Designing a minibinder against elongation factor P

The surface covered by this binder was a patch of strands and loops on elongation factor P from Sphingomonadales, where several arginines lay beside nonpolar side chains. The binder, 79 residues long, met it with its first helix. All structures and effects here were computed, with each outcome resting on how a predictive model rated the interface, and none was measured.

Target sequence: MRMLIALPLLALLAAPAASQERESGKIGVLAQGKWSCAVPGIASAEARFLQTDRDFETIRGSRYKVGDVIGTYLRLGDTITMTSGAFEGRTYRAASEKRLRETEDGADTAVRCIHVPT

Starting binder: SVLTEVAITTKILNGVKTQDNYWGMRLDDAKERPPSRGLRRRIRRLKRRVRRIKRRVRYYRAKLAPLQLEALAIALALA

Structure prediction before any mutation:
């Protein structure tokens, strides 16, 4: 009669430990400064990872700018979402703190971003 | 002057860090492709390039630190 309720409680105890190990969804930030974004290896021997219409600059307070337009982003773990601004709706996965991959529908695209220190 | 050396060394360090980020990205992408003999050779070459770049990052970081301390000491002495 009441024995089925005890099984859910046991599962709950296991789940918290697994959740604590994975810090998924922790709010964070990106390295501040310029991010150069392009599809690598598009081009011939002259190819460059040139500034494109996908570049942005991160600034304090989880904000970014594209030219004079300032927007916001949200980083949850390794997932970054542009929540307002010129690139609103774009998403990225952090491969490292200095390297991002643009994503669509949760899957990496060919666009890569690197942090450019100044 | 010390300030000039700080500026030059900082610019070089930032350039080498950008190279590290770029070639690290190329290595990451290569590692995600299906294995093949050609890919293994490319990964080895990319790893060697990244190691050389990281040695340059360490070298210029080590060169810059004492220069920055010296510049700070001069600035404090003038205040």

At the start, the binder's Asn14, Lys17 and Thr18 lay against the target's tail, Val116 to Thr118. Further along the helix, Asn21, Tyr22 and Met25 covered a patch including the target's Pro40, Phe49 and Ile114, while Asp28, Asp29 and Glu32 faced its arginines. Each step mutated the running best, initially this design, and was compared with it.

The first step changed the binder's glycine 24 to methionine, methionine 25 to alanine and aspartate 28 to tyrosine. Gly24 had grazed the target's Arg99, Met25 had rested on Pro40, Phe49, Arg99 and Arg112, and Asp28 had formed a salt bridge with Arg99. Predicted binding was far weaker, with no reliable placement of the binder. Lost packing, lost charge or added bulk could each have been responsible.

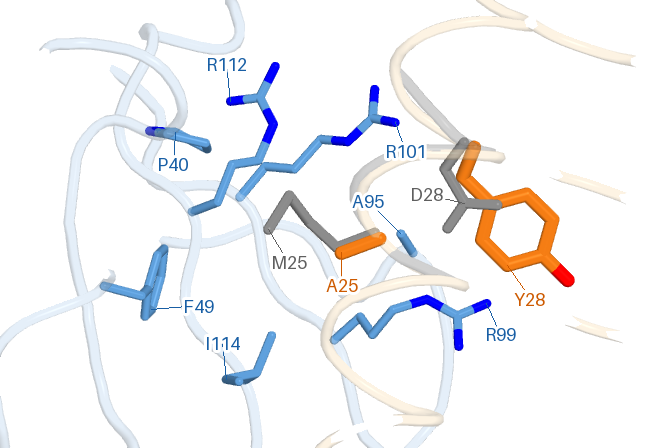
Binder mutations aspartate 28 to tyrosine and methionine 25 to alanine, overlaid on the earlier pose near target Phe49 and Arg99, with old side chains gray, new ones orange and target residues blue. Dashes in these pictures mark polar contacts in a single prediction; the text counts only contacts that most of the models share.

Next, arginine 26 went to glycine and aspartate 28 to asparagine. Arg26 had only brushed the target's Pro40, while Asp28 had paired with Arg99. The calculation strongly disfavored the variant and left its position uncertain. Glycine tends to loosen helices and asparagine lacks a charge, so either may have contributed.

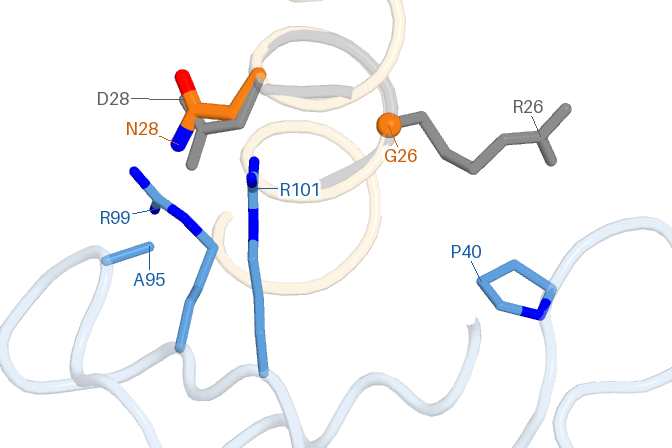
Arginine 26 to glycine and aspartate 28 to asparagine, overlaid near target Pro40 and Arg99.

Glutamate 32 to glycine altered a binder residue that had bridged to the target's Arg93 and Arg101, while sitting near the like charge of Asp108. Predicted affinity fell sharply, and no trustworthy pose emerged. The two salt bridges were probably worth more than any relief from repulsion.

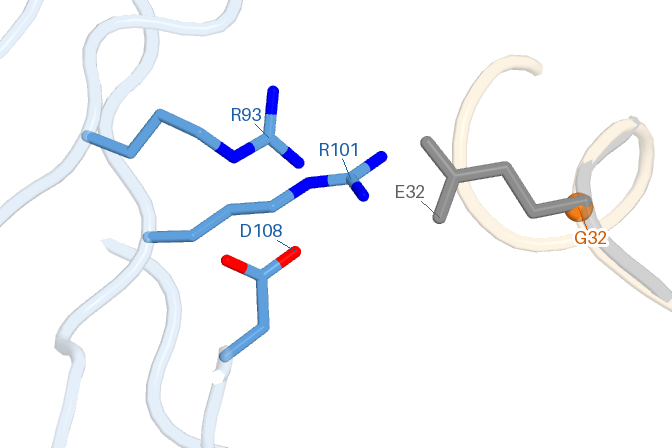
Glutamate 32 to glycine, overlaid near target Arg93, Arg101 and Asp108.

The following step combined asparagine 21 to histidine with arginine 26 to lysine. Asn21 had nestled against the target's Lys98 and Ile114 and hydrogen bonded to the backbone of His115, whereas Arg26 had just reached Pro40. Computed binding went down steeply, without a dependable model of the complex. A ring may have suited that backbone bond poorly, though the lysine could also have mattered.

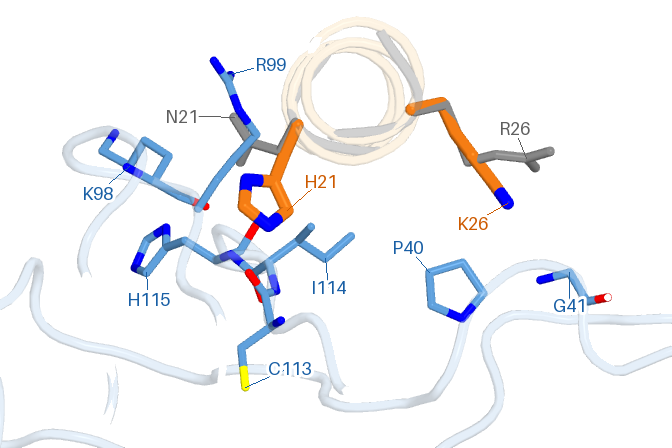
Asparagine 21 to histidine and arginine 26 to lysine, overlaid near target Pro40, Ile114 and His115.

Glutamate 32 to lysine reversed the binder's charge beside the target's Arg93, Arg101 and Asp108. The predicted effect was strongly negative, and the binder had no settled position. Lysine might have paired with Asp108, but like glycine it gave up the acid, which suggested that the arginines set the preference here.

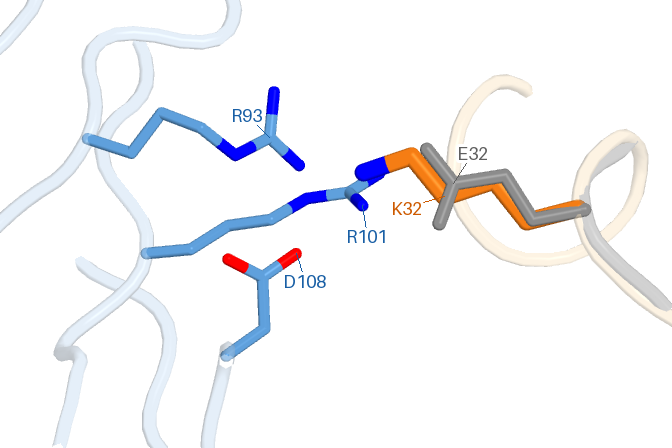
Glutamate 32 to lysine, overlaid near target Arg93, Arg101 and Asp108.

Arginine 26 to leucine then changed, on its own, the binder residue that skimmed the target's Pro40. Predicted binding was much weaker and the pose unreliable. So slight a contact did not explain this, although every replacement of Arg26, even lysine, had appeared in a disfavored variant.

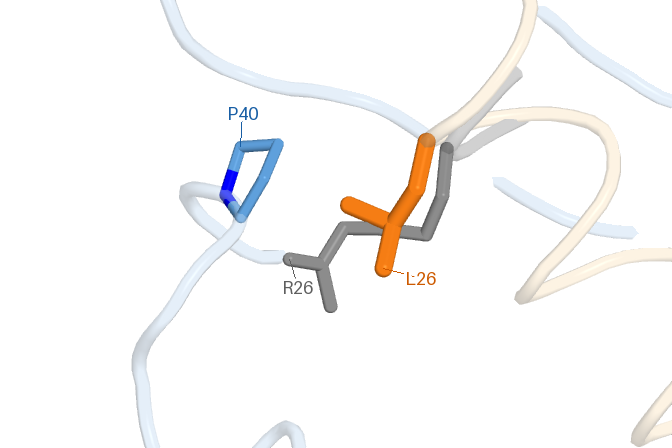
Arginine 26 to leucine near target Pro40.

Asparagine 21 to serine came with aspartate 29 to asparagine. Asn21 had bonded to the target's His115 backbone, and Asp29 had formed salt bridges with Arg101 and Arg112. Predicted affinity fell a long way, leaving no credible pose. Serine may have been too short, or the neutral amide a poor partner for arginines.

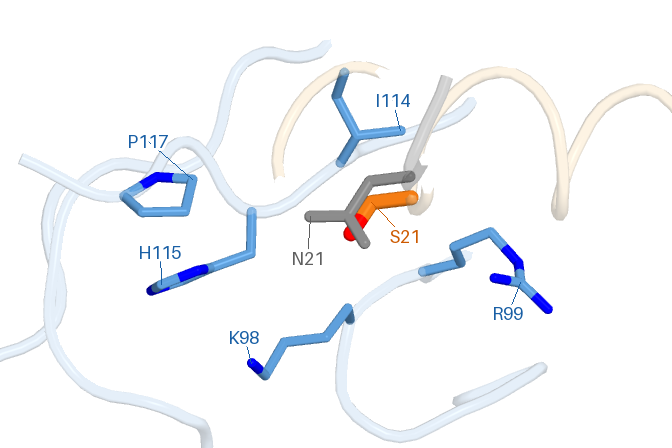
Asparagine 21 to serine, overlaid near target Lys98, Ile114 and His115.

Tyrosine 22 to phenylalanine removed just a hydroxyl from the binder ring lying on the target's Phe49 and Ile114. This was heavily disfavored by the calculation, which could not place the binder with confidence. Tyr22 had shown no hydrogen bond to the target, so its contacts left the result unexplained.

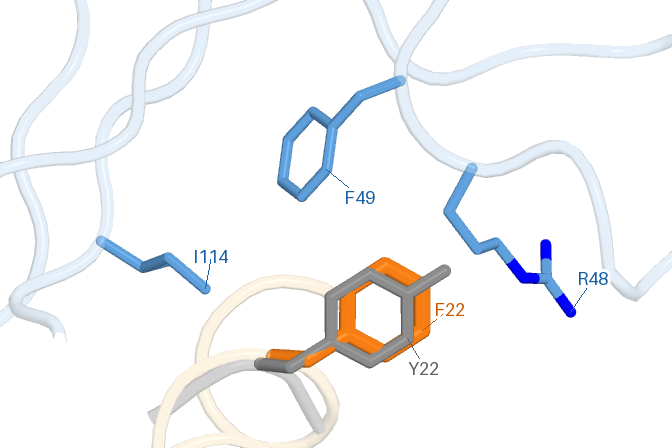
Tyrosine 22 to phenylalanine near target Arg48, Phe49 and Ile114.

In the binder's second helix, valine 50 to isoleucine changed a residue with no lasting target contact. Computed binding went up, and this became the running best. Ile50 also stayed clear of the target, but the binder's Asp28 gained a hydrogen bond to Arg101 involving the backbone. The larger side chain may have subtly adjusted the binder's own packing.

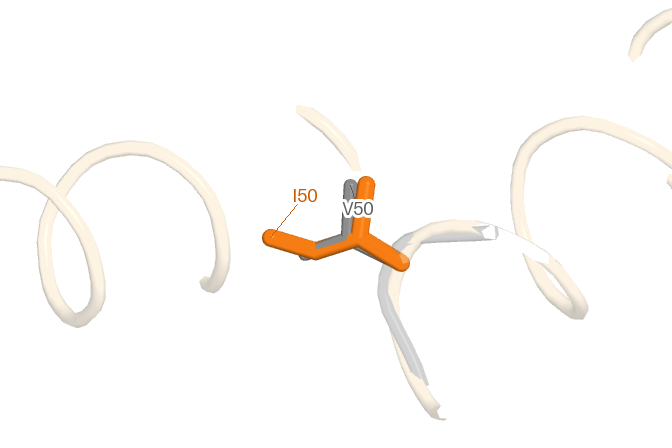
Valine 50 to isoleucine, with no target residue near enough to draw.

With Ile50 in place, lysine 17 went to histidine, aspartate 28 to tyrosine and aspartate 29 to asparagine. Lys17 had leaned on the target's Pro117, and the aspartates had engaged Arg99, Arg101 and Arg112. Predicted binding was far weaker, with no convincing arrangement of the chains. Removing two acids from a basic patch was a plausible cause, though no mutation was isolated.

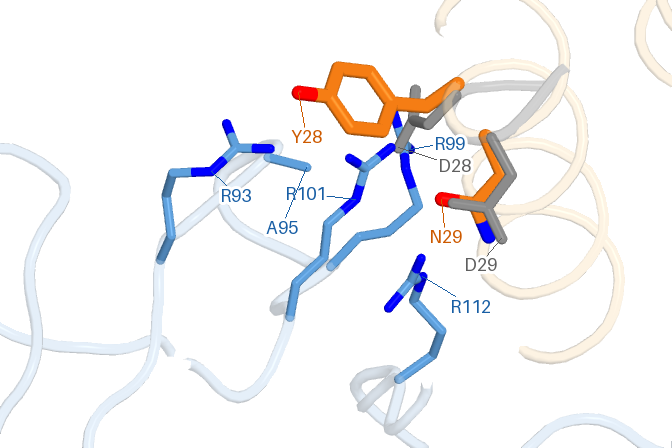
Aspartate 28 to tyrosine and aspartate 29 to asparagine, overlaid near target Arg99, Arg101 and Arg112.

Aspartate 28 to asparagine was then made alone, at the binder's link to the target's Arg99 and Arg101. Predicted affinity fell markedly and the pose became uncertain. Since asparagine is nearly the same shape, the negative charge seemed to be what counted.

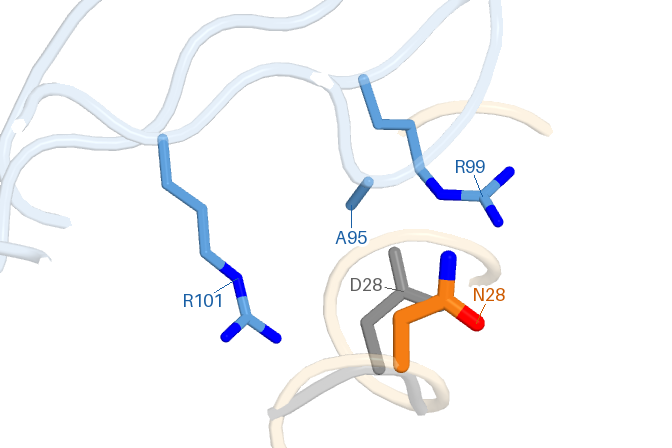
Aspartate 28 to asparagine, overlaid near target Arg99 and Arg101.

Valine 16 to alanine, in the first helix, was paired with arginine 33 to glutamate, in the loop after it. Neither binder residue had touched the target consistently. The predicted effect was positive, and both mutations joined the running best. Neither new residue made steady contact. Alanine suits helices and glutamate made the binder less positive near a basic surface, but either explanation was conjecture.

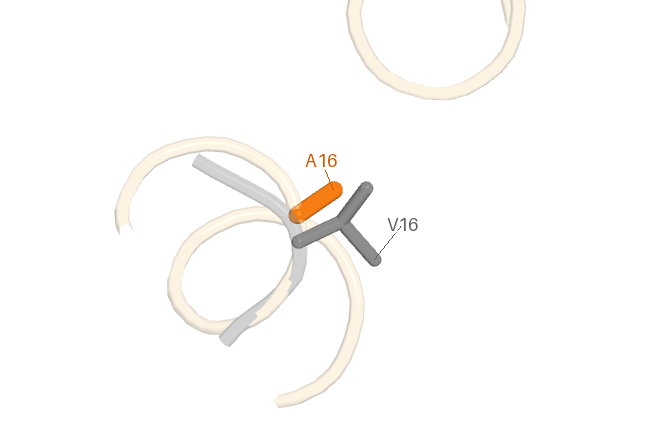
Valine 16 to alanine, with no target residue within drawing range.

Aspartate 28 to glutamate and aspartate 29 to tyrosine changed the binder's partners for the target's Arg99, Arg101 and Arg112. Computed binding went down greatly, with no secure pose. Position 28 kept its charge but grew longer, while position 29 traded charge for bulk, and either could have upset the salt bridges.

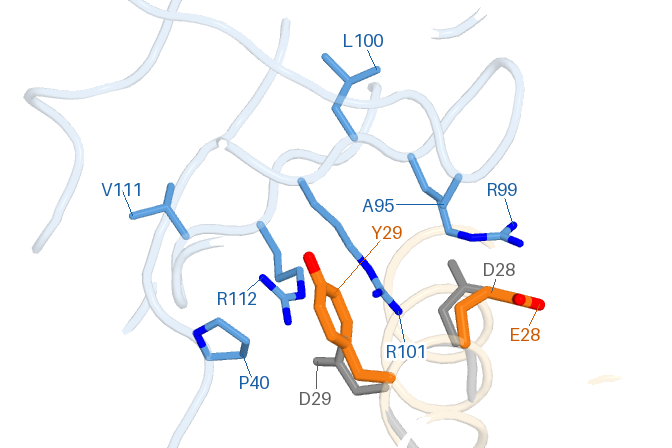
Aspartate 28 to glutamate and aspartate 29 to tyrosine, overlaid near target Arg99, Arg101 and Arg112.

Another step changed lysine 17 to arginine, asparagine 21 to leucine and tyrosine 22 to alanine. Lys17 had touched the target's Pro117, Asn21 had contacted Lys98, Ile114 and His115, and Tyr22 by now lay against Arg48. The calculation disfavored the trio by a wide margin and found no reliable pose. Leucine's side chain cannot hydrogen bond and alanine covers little surface, so several losses may have added up.

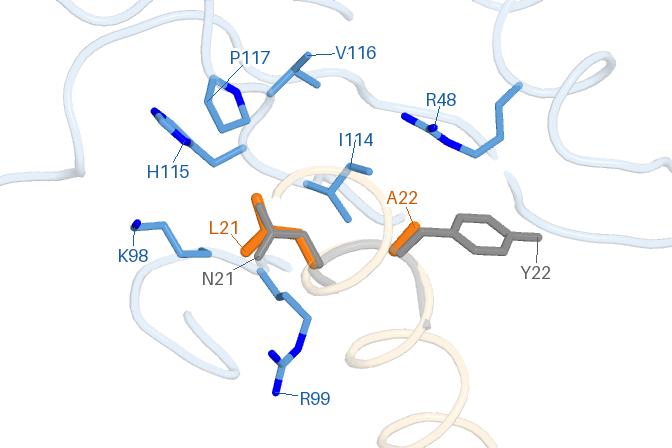
Asparagine 21 to leucine and tyrosine 22 to alanine, overlaid near target Arg48, Ile114 and His115.

Aspartate 28 to asparagine returned, now alongside Ala16 and Glu33, with the aspartate still engaging the target's Arg99 and Arg101. Predicted binding was again much weaker and the placement doubtful. The extra acid at position 33 apparently could not replace a direct salt bridge.

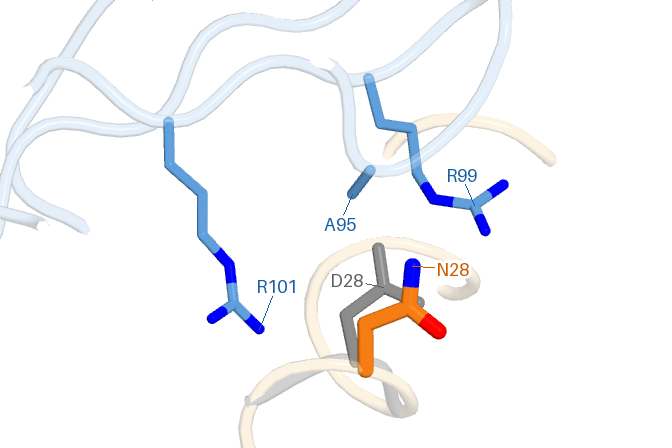
Aspartate 28 to asparagine, overlaid near target Ala95, Arg99 and Arg101.

Lysine 17 to glutamate was combined with aspartate 20 to leucine and, in the second helix, glutamine 68 to arginine. Of these binder residues, only Lys17 had steadily touched the target, at Pro117. Predicted affinity rose, and all three mutations were kept. Glu17 still lay on Pro117, Leu20 and Arg68 made no lasting contact, and the binder's Trp23 now rested on the target's Ala47. That added packing may have helped, but no single mutation could be credited.

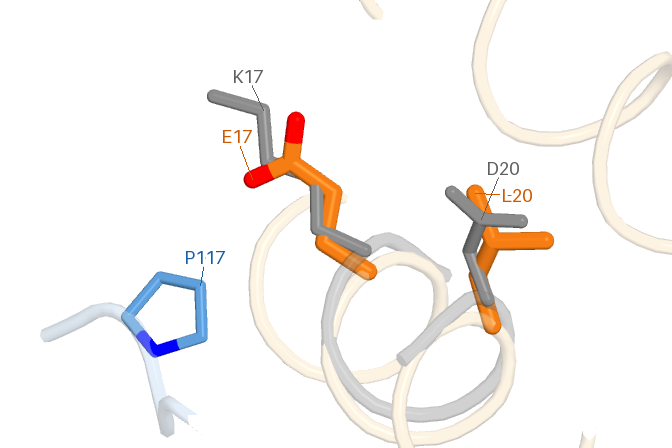
Lysine 17 to glutamate and aspartate 20 to leucine, with target Pro117.

This design was the overall best, carrying Ala16, Glu17, Leu20, Glu33, Ile50 and Arg68. Its predicted binding was far stronger than at the start, and its interface was modelled with confidence.

Final binder: SVLTEVAITTKILNGAETQLNYWGMRLDDAKEEPPSRGLRRRIRRLKRRIRRIKRRVRYYRAKLAPLRLEALAIALALA

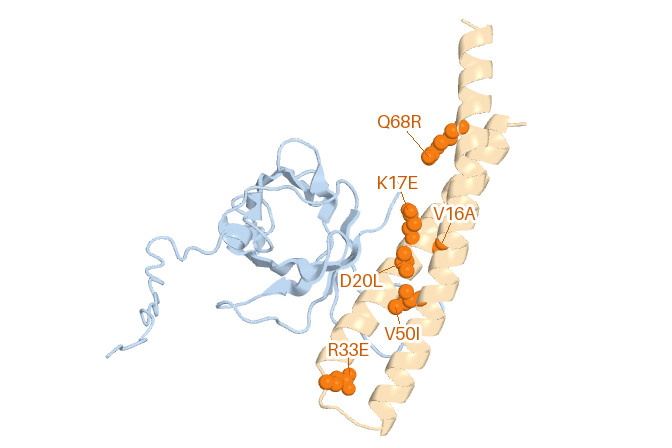
The final complex, with the target pale blue, the binder pale orange and side chains that differ from the start as orange spheres.

Above all, the predictions favored acids facing this target's arginines: binder Asp28 with Arg99, Asp29 with Arg101 and Arg112, and Glu32 with Arg101. Single mutations supported this at positions 28 and 32, while Asp29 was only changed in company.

They also favored keeping the binder's Tyr22 over the target's Ala47, Phe49 and Ile114. On less direct evidence, they favored the small amide of Asn21 at the His115 backbone and the long nonpolar Met25 on Pro40 and Phe49. The binder's Trp23 on Ala47, and Asn14, Glu17 and Thr18 along the target's tail, completed the interface.

The changes to avoid, by these predictions, were neutralizing or reversing the acids, removing the Tyr22 hydroxyl and replacing Arg26. Predicted gains came from variants that left this core intact and changed positions at its edge or away from the target.